# Side-chain swaps in a nanobody against a BlaI/MecI/CopY family regulator

The starting design is a 113-residue nanobody (VHH) whose three CDR loops all meet the target, a BlaI/MecI/CopY family transcriptional regulator from Eubacteriales.

Target sequence: MNNKLSPTEYQFMEIIWEHPDGVSSFDIYNQFSQSLSAKSTILSRIVKKGYARCEHKGKQVYYYANLTKRDYEKLIIQEDIKQKMGFNSFQKLFAAFCGKKGLTENQANQLRKLIEEMEDDE

Starting nanobody: QVQLQESGGGLVQPGGSLRLSCAASGTGNIYPILGWYRQAPGKERELVASITYNGYADYAESVEGRFTISRDNVKNTLYLQMNSLKPEDTAMYYCRDYFRDSWGQGTQVTVSS

Modelled complex:
């Protein structure tokens, strides 16, 4: 399942993250050059992926993030580890490390990235 | 693989209260949207309440003011405080992870005199 924001979706979502009390579709649209229908589609995809929600306030639609940028990045790193390393949980990663089996280079790189994200969170 | 386990259901008299819990497995997992659904016999499963990772809650009209959804992002646990229970609240209650489209097995709530 590809729940990662595309590069364009990420740019739109960054505007939403910059406004924790909400941002109008008009204010988002003014920052980008795509057609109106393309911009509407991009925001709809963000909402369908669960990273933002919208609310009608008069003639405008306002967007709100459902989680912070930092929490999104942690989620995506965790999902990448599950897909690339074949691990389903942190416990499996620890078991592989402690079970006298060597980590592959890819597993070691993903673990390093996960540890770095955990240290930033502290 | 996400596993969801509901608990806290039971038999209660009208006007009573129950607190449902849903434990979401997976250390460090993030759940952007979690929700409670219910299904009464012979009816379709309906949304009761949902809550975002940053705490924005939304409620069905039939339960607003009586039910409170909350979540603990450290424990990955979802809660539903149900007050002023009515016979029409009788249903199997399910926890849902919207992001992964995962459901729990449900916990029965029965409100009868």
């Amino acid at each position: 399942m590809n729940n990662k924001l595309s590069p364009t979706e990420y740019q739109f979502m960054e505007i939403i993250w910059e406004h924790p009390d909400g941002v109008s579709s008009f204010d988002i649209y003014n920052q980008f050059s795509q057609s109106l229908s393309a911009k509407s589609t991009i925001l709809s995809r963000i909402v369908k992926k669960g990273y933002a929600r919208c609310e009608h306030k008069g003639k405008q639609v306002y967007y709100y993030a459902n989680l912070t940028k930092r929490d999104y990045e942690k989620l995506i790193i965790q999902e990448d580890i599950k897909q690339k390393m074949g691990f389903n949980s942190f416990q499996k990663l620890f078991a592989a490390f402690c079970g006298k089996k060597g980590l592959t280079e890819n597993q070691a790189n993903q673990l390093r990235k996960l540890i770095e994200e955990m240290e930033d969170d502290e | 693989q996400v596993q969801l386990q509901e608990s806290g259901g039971g038999l209660v008299q009208p006007g009573g209260s129950l607190r449902l819990s849903c434990a979401a497995s997976g250390t460090g997992n993030i759940y952007p949207i979690l929700g409670w659904y219910r299904q009464a016999p012979g009816k379709e499963r309906e949304l009761v309440a949902s809550i975002t990772y940053n705490g924005y809650a939304d409620y069905a009209e039939s339960v607003e003011g009586r039910f409170t959804i909350s979540r603990d992002n450290v424990k990955n646990t979802l809660y539903l405080q149900m007050n002023s229970l009515k016979p029409e609240d009788t249903a199997m209650y399910y926890c849902r992870d919207y992001f992964r489209d995962s459901w729990g097995q449900g916990t029965q709530v029965t409100v009868s005199s």

Numbering is sequential along each chain, not by an antibody scheme. In CDR1, Ile30 and Pro32 lie against the target helix bearing Leu75, and the Gly28 backbone hydrogen-bonds to target Gln78. CDR2 follows target Ala65 to Leu67 and reaches target Arg53. In CDR3, Phe99 rests among target Asn3, Tyr51 and Leu75, while Arg100 forms a salt bridge with target Glu79.

All structures and binding effects here are computed predictions, not measurements. Each variant is made from, and compared with, the best design so far, called the parent.

## 1. T52I and Y53R

For binding to the target, T52I with Y53R is predicted to be very harmful. In the parent's CDR2, Thr52 touches target Asn66, and Tyr53 covers target Leu67 and Asp71. The variant has no reliable pose. Losing the aromatic ring may matter, but the swaps cannot be separated.

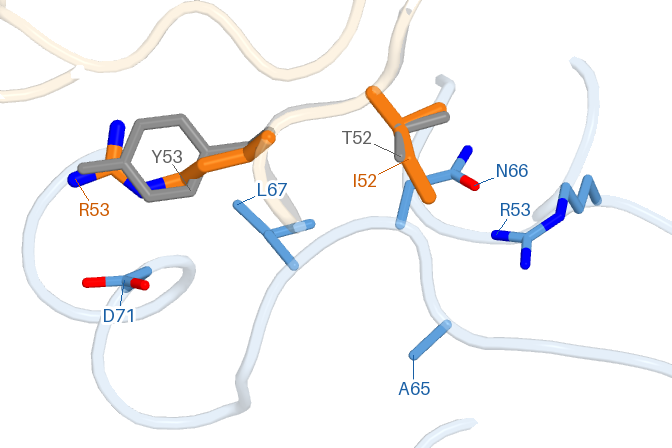
Y53R and T52I laid onto the parent's pose near target Asn66, Leu67 and Asp71, with old side chains gray, new ones orange and target residues blue. Dashes in these pictures mark polar contacts in a single prediction; the description keeps to bonds found in a majority of the models.

## 2. Y56H

The predicted outcome of Y56H is a gain of affinity. The smaller CDR2 ring lies against target Arg53 just as tyrosine does, so the contacts do not explain the gain. His56 is carried forward.

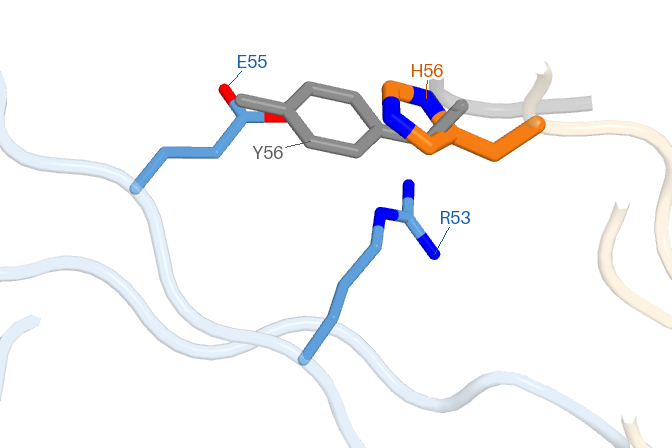
Y56H beside target Arg53 and Glu55.

## 3. T27L and F99W

In the modelling, T27L with F99W appears to compromise binding severely. Binder Thr27 has no steady contact, whereas Phe99 sits among target Asn3, Tyr51, Leu75 and Glu79. Tryptophan may be too bulky there, though the variant gives no dependable pose to check.

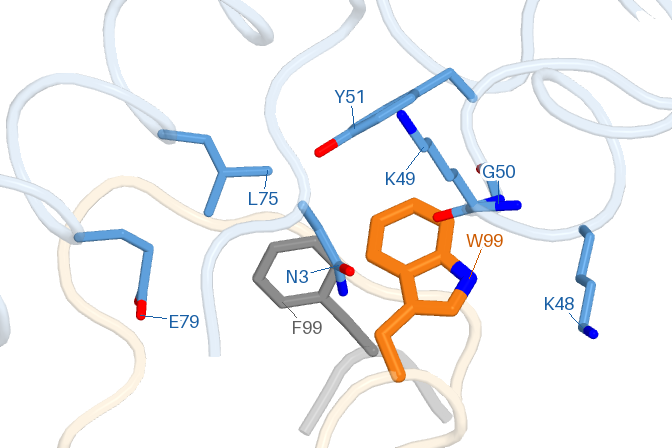
F99W laid onto the parent's pose near target Asn3, Tyr51, Leu75 and Glu79.

## 4. T27Y and P32R

With T27Y and P32R, the binder likely ranks far below the parent in predicted binding. No convincing pose emerges. Binder Thr27 has no regular partner to lose, but replacing Pro32 puts a long, charged chain where a compact ring meets target Leu75, a plausible mismatch.

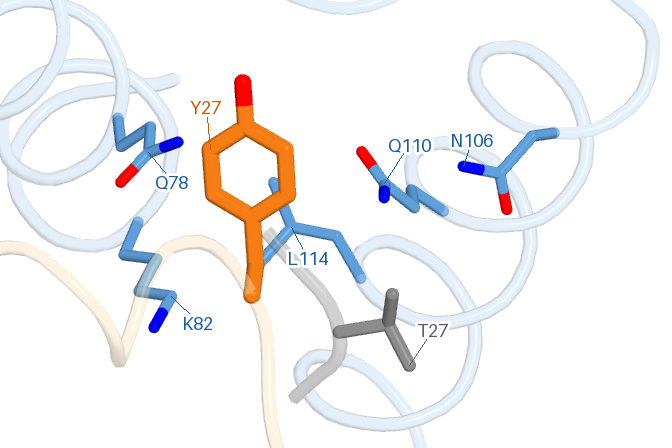
T27Y laid onto the parent's pose near target Gln78 and Lys82.

## 5. T27V

For target binding, T27V alone is computed to be very harmful. Valine resembles threonine in shape but lacks its hydroxyl. Since binder Thr27 has no steady hold on the target, the contacts leave the loss of a reliable pose unexplained.

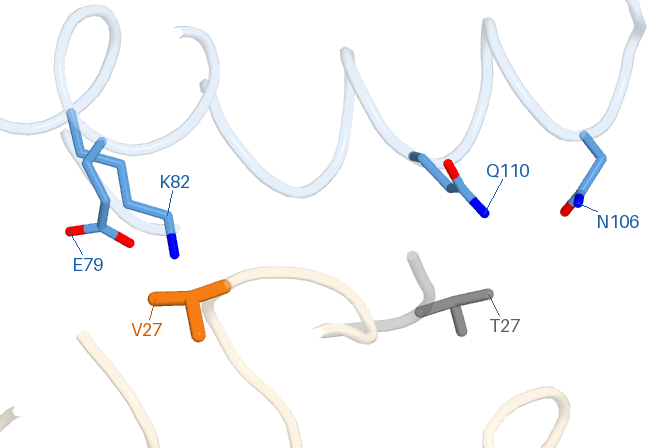
T27V laid onto the parent's pose near target Glu79 and Lys82.

## 6. T27L and N29L

The prediction for T27L with N29L is a gain of affinity. In CDR1, Leu27 now meets target Phe94 and makes a backbone hydrogen bond to target Gln91. Where Asn29 only grazes target Gln78 and Lys82, Leu29 settles against Gln78 and Phe90. Covering these aromatic rings with nonpolar side chains probably helps. Both leucines are carried forward.

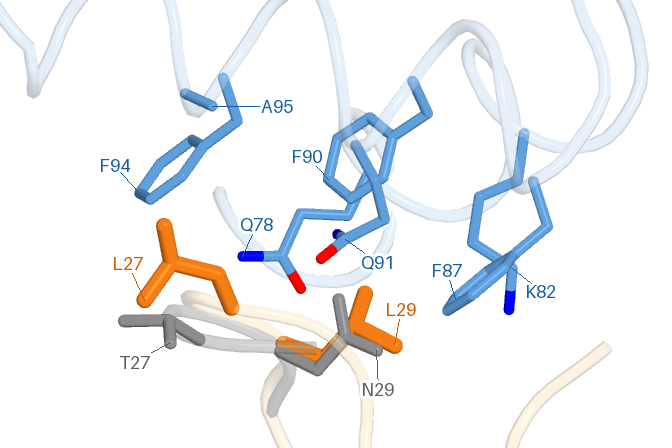
N29L and T27L near target Gln78, Phe90, Gln91 and Phe94, with the old binder laid onto the new pose.

## 7. P32V

P32V appears to weaken predicted binding drastically. Binder Pro32 rests on target Leu75, and with valine the complex cannot be placed reliably. Both residues are small and nonpolar, so proline's restraint on the CDR1 backbone may be what counts.

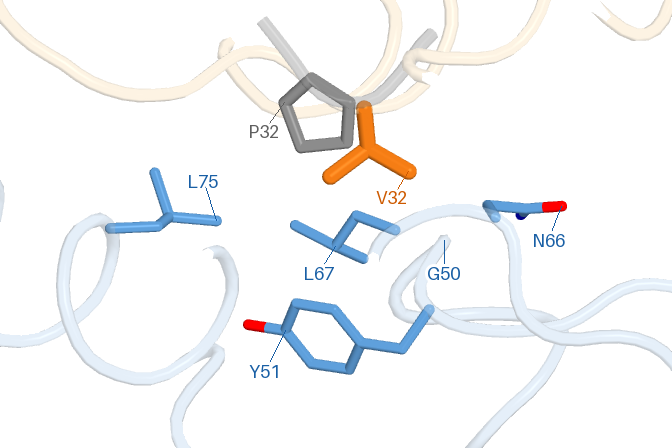
P32V laid onto the parent's pose near target Tyr51 and Leu75.

## 8. L29S

With L29S, the binder is expected to bind far less well than the parent. Serine trades leucine's contacts with target Gln78 and Phe90 for a hydrogen bond to target Lys82. The pose shifts, and binder Leu27, Ile30 and Tyr53 lose backbone hydrogen bonds to target Gln91, Gln78 and Asn66, respectively. Leu29 thus seems to anchor more than its own patch.

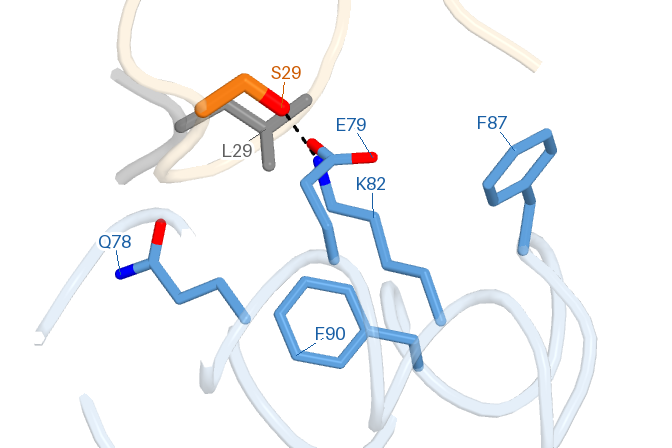
L29S among target Gln78, Lys82 and Phe90.

## 9. H56Y and Y98M

For binding, H56Y with Y98M is predicted to be inconsequential. In this parent, His56 both touches and hydrogen-bonds to target Arg53; tyrosine keeps only the packing. Position 98 in CDR3 has no steady target contact with either residue. The parent stays.

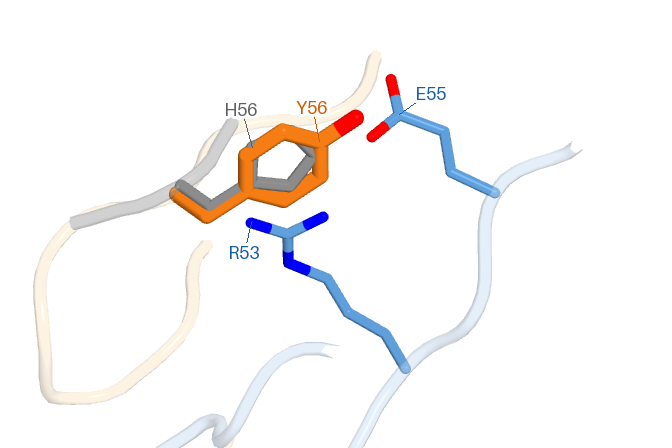
H56Y beside target Arg53 and Glu55.

## 10. G26V and G28Q

The computed outcome of G26V with G28Q is a loss of affinity. Binder Gly26 only brushes target Phe87 and Gln91, whereas Val26 reaches Phe94. Gln28, however, loses glycine's backbone hydrogen bond to target Gln78. Binder Leu27 gains packing against target Phe87, Phe90 and Gln91 but gives up its bond to Gln91. The added packing apparently cannot replace the backbone bonds.

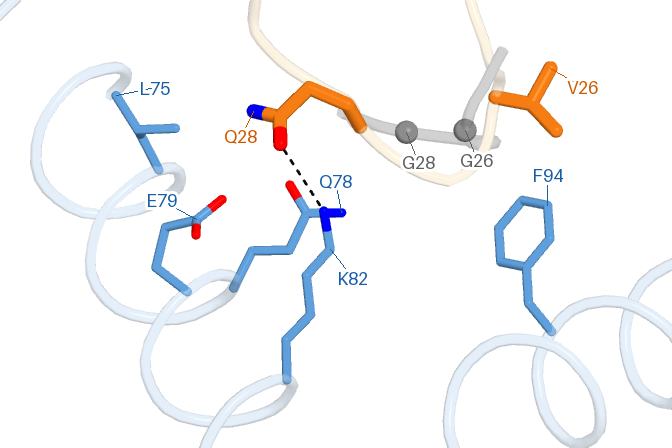
G28Q and G26V near target Gln78, Lys82 and Phe94, with the old binder laid onto the new pose.

## 11. L27T and Y53F

In the modelling, L27T with Y53F appears neutral for binding. Binder Thr27 scarcely reaches target Phe94 and lacks leucine's backbone bond to Gln91. Binder Phe53 keeps tyrosine's contacts with target Asn66, Leu67 and Asp71. Unless the swaps offset each other, neither Leu27 nor the tyrosine hydroxyl is essential. The parent stays.

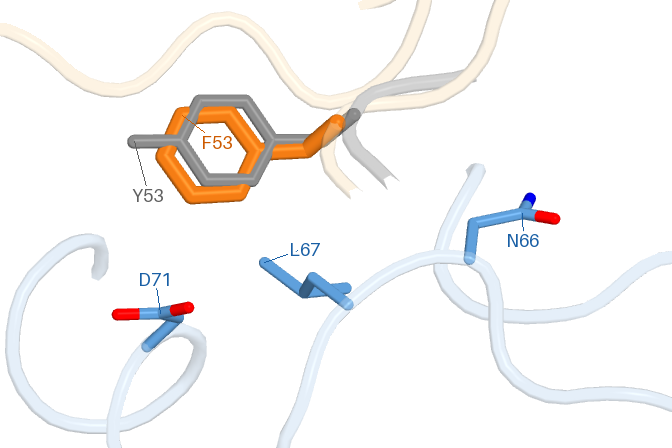
Y53F against target Asn66, Leu67 and Asp71.

## 12. H56Y

With H56Y alone, the binder likely ranks alongside the parent in predicted binding. Tyrosine still lies against target Arg53 and exchanges histidine's hydrogen bond to it for one to target Glu55. Histidine's earlier advantage does not show in this background, but His56 remains.

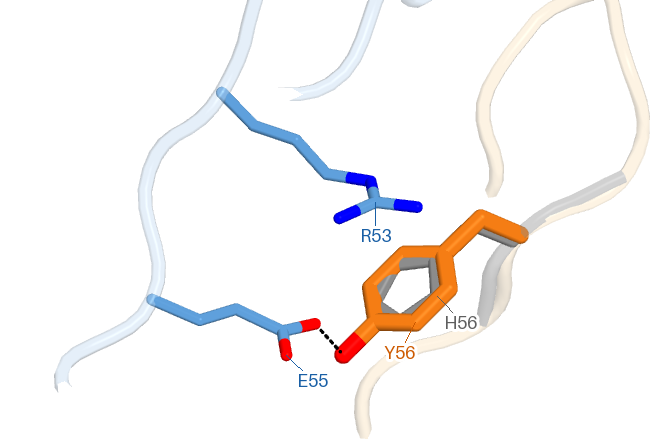
H56Y next to target Arg53 and Glu55.

## 13. L29P and H56Y

For binding to the target, L29P with H56Y is predicted to be very harmful, and no trustworthy pose remains. Since H56Y alone is neutral, proline is the likely cause. It removes the leucine that meets target Gln78 and Phe90 and may distort CDR1.

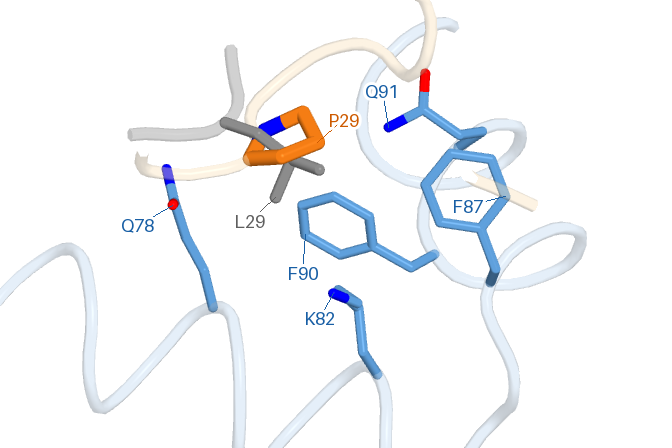
L29P laid onto the parent's pose near target Gln78 and Phe90.

## 14. I33W and R100T

The predicted outcome of I33W with R100T is a large loss of affinity. Binder Ile33 sits against target Gly50, where tryptophan may lack room, and threonine cannot reproduce Arg100's salt bridge to target Glu79. With no reliable pose, either swap could be responsible.

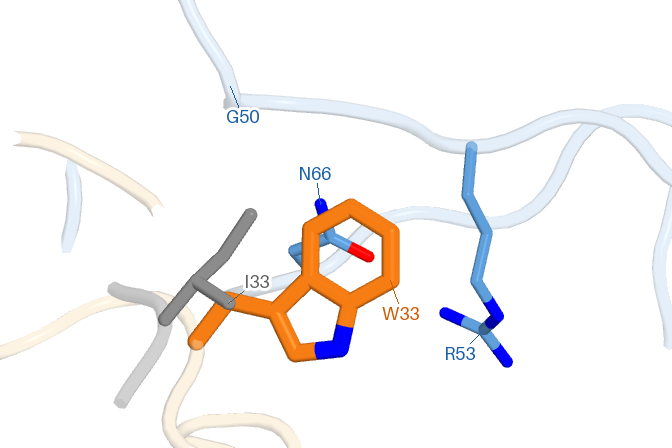
I33W near target Gly50, Arg53 and Asn66.

## 15. Y98M and F99Y

Y98M with F99Y appears to boost predicted binding. Binder Tyr99 keeps phenylalanine's contacts with target Asn3, Tyr51 and Leu75, exchanges Glu79 for Lys49, and adds a hydrogen bond to Tyr51. Binder Met98, like the tyrosine it replaces, has no steady contact. The new hydroxyl is a plausible source of the gain, though F99Y is not tested alone. Both swaps are carried forward.

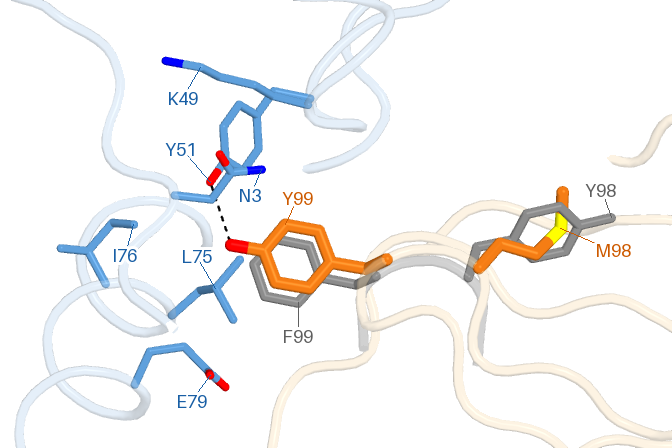
F99Y and Y98M near target Asn3, Lys49, Tyr51 and Leu75.

## 16. G28S and I30M

With G28S and I30M, the binder is expected to fall far below the parent in affinity. Both positions keep their backbone bonds to target Gln78, and Met30 still meets target Asp71, Lys74 and Leu75. Elsewhere, binder Leu29 loses target Phe90 and Tyr99 loses target Lys49. These changes only partly explain so large a drop.

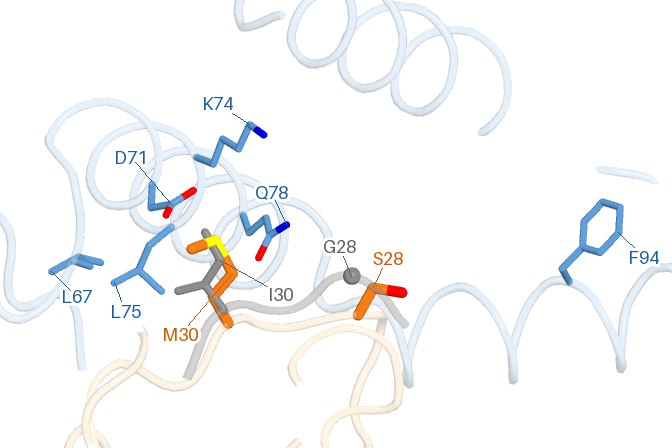
I30M and G28S near target Asp71, Lys74, Leu75 and Gln78.

## 17. G26Q and T52Y

For binding, G26Q with T52Y is computed to be harmful. Binder Gln26 loses glycine's faint contact with target Phe87 and Gln91. Tyr52 still touches target Asn66, but its bulk may displace its neighbors: binder Ile33 leaves target Gly50, Asn54 leaves target Leu67, and Tyr53 loses its backbone bond with Asn66.

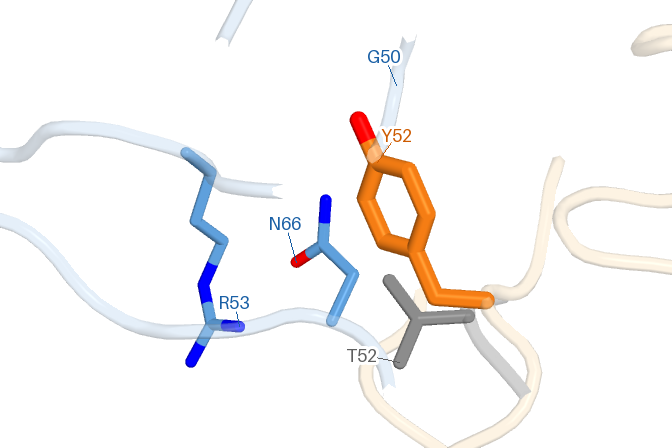
T52Y near target Gly50, Arg53 and Asn66.

## The final design and what the target favors

Variant 15 is the best overall, carrying T27L, N29L, Y56H, Y98M and F99Y. It has a confidently modelled interface and is predicted to bind far better than the start.

Final nanobody: QVQLQESGGGLVQPGGSLRLSCAASGLGLIYPILGWYRQAPGKERELVASITYNGHADYAESVEGRFTISRDNVKNTLYLQMNSLKPEDTAMYYCRDMYRDSWGQGTQVTVSS

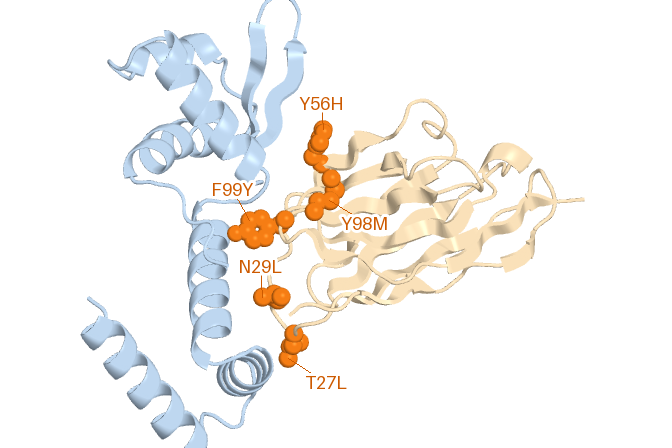
The final complex, with the target pale blue, the binder pale orange and side chains that differ from the start as orange spheres.

The predictions favor a CDR1 that covers the target's helical surface with nonpolar side chains: Leu29 against Gln78 and Phe90, Ile30 and Pro32 against Leu75, and, less critically, Leu27 against Phe94. Backbone hydrogen bonds to target Gln78 and Asn66 appear worth preserving.

In CDR2, they favor an aromatic ring at binder position 53 over target Leu67 and Asp71, and histidine or tyrosine at 56 beside target Arg53. In CDR3, the best design places Tyr99 within hydrogen-bonding reach of target Tyr51 and keeps Arg100 paired with target Glu79.

The predictions disfavor serine or proline at binder position 29, valine at 32 and, in the background tested, valine at 27. Larger residues at 26, 28, 33 and 52, and tryptophan at 99, also accompany predicted losses, though only as part of paired swaps.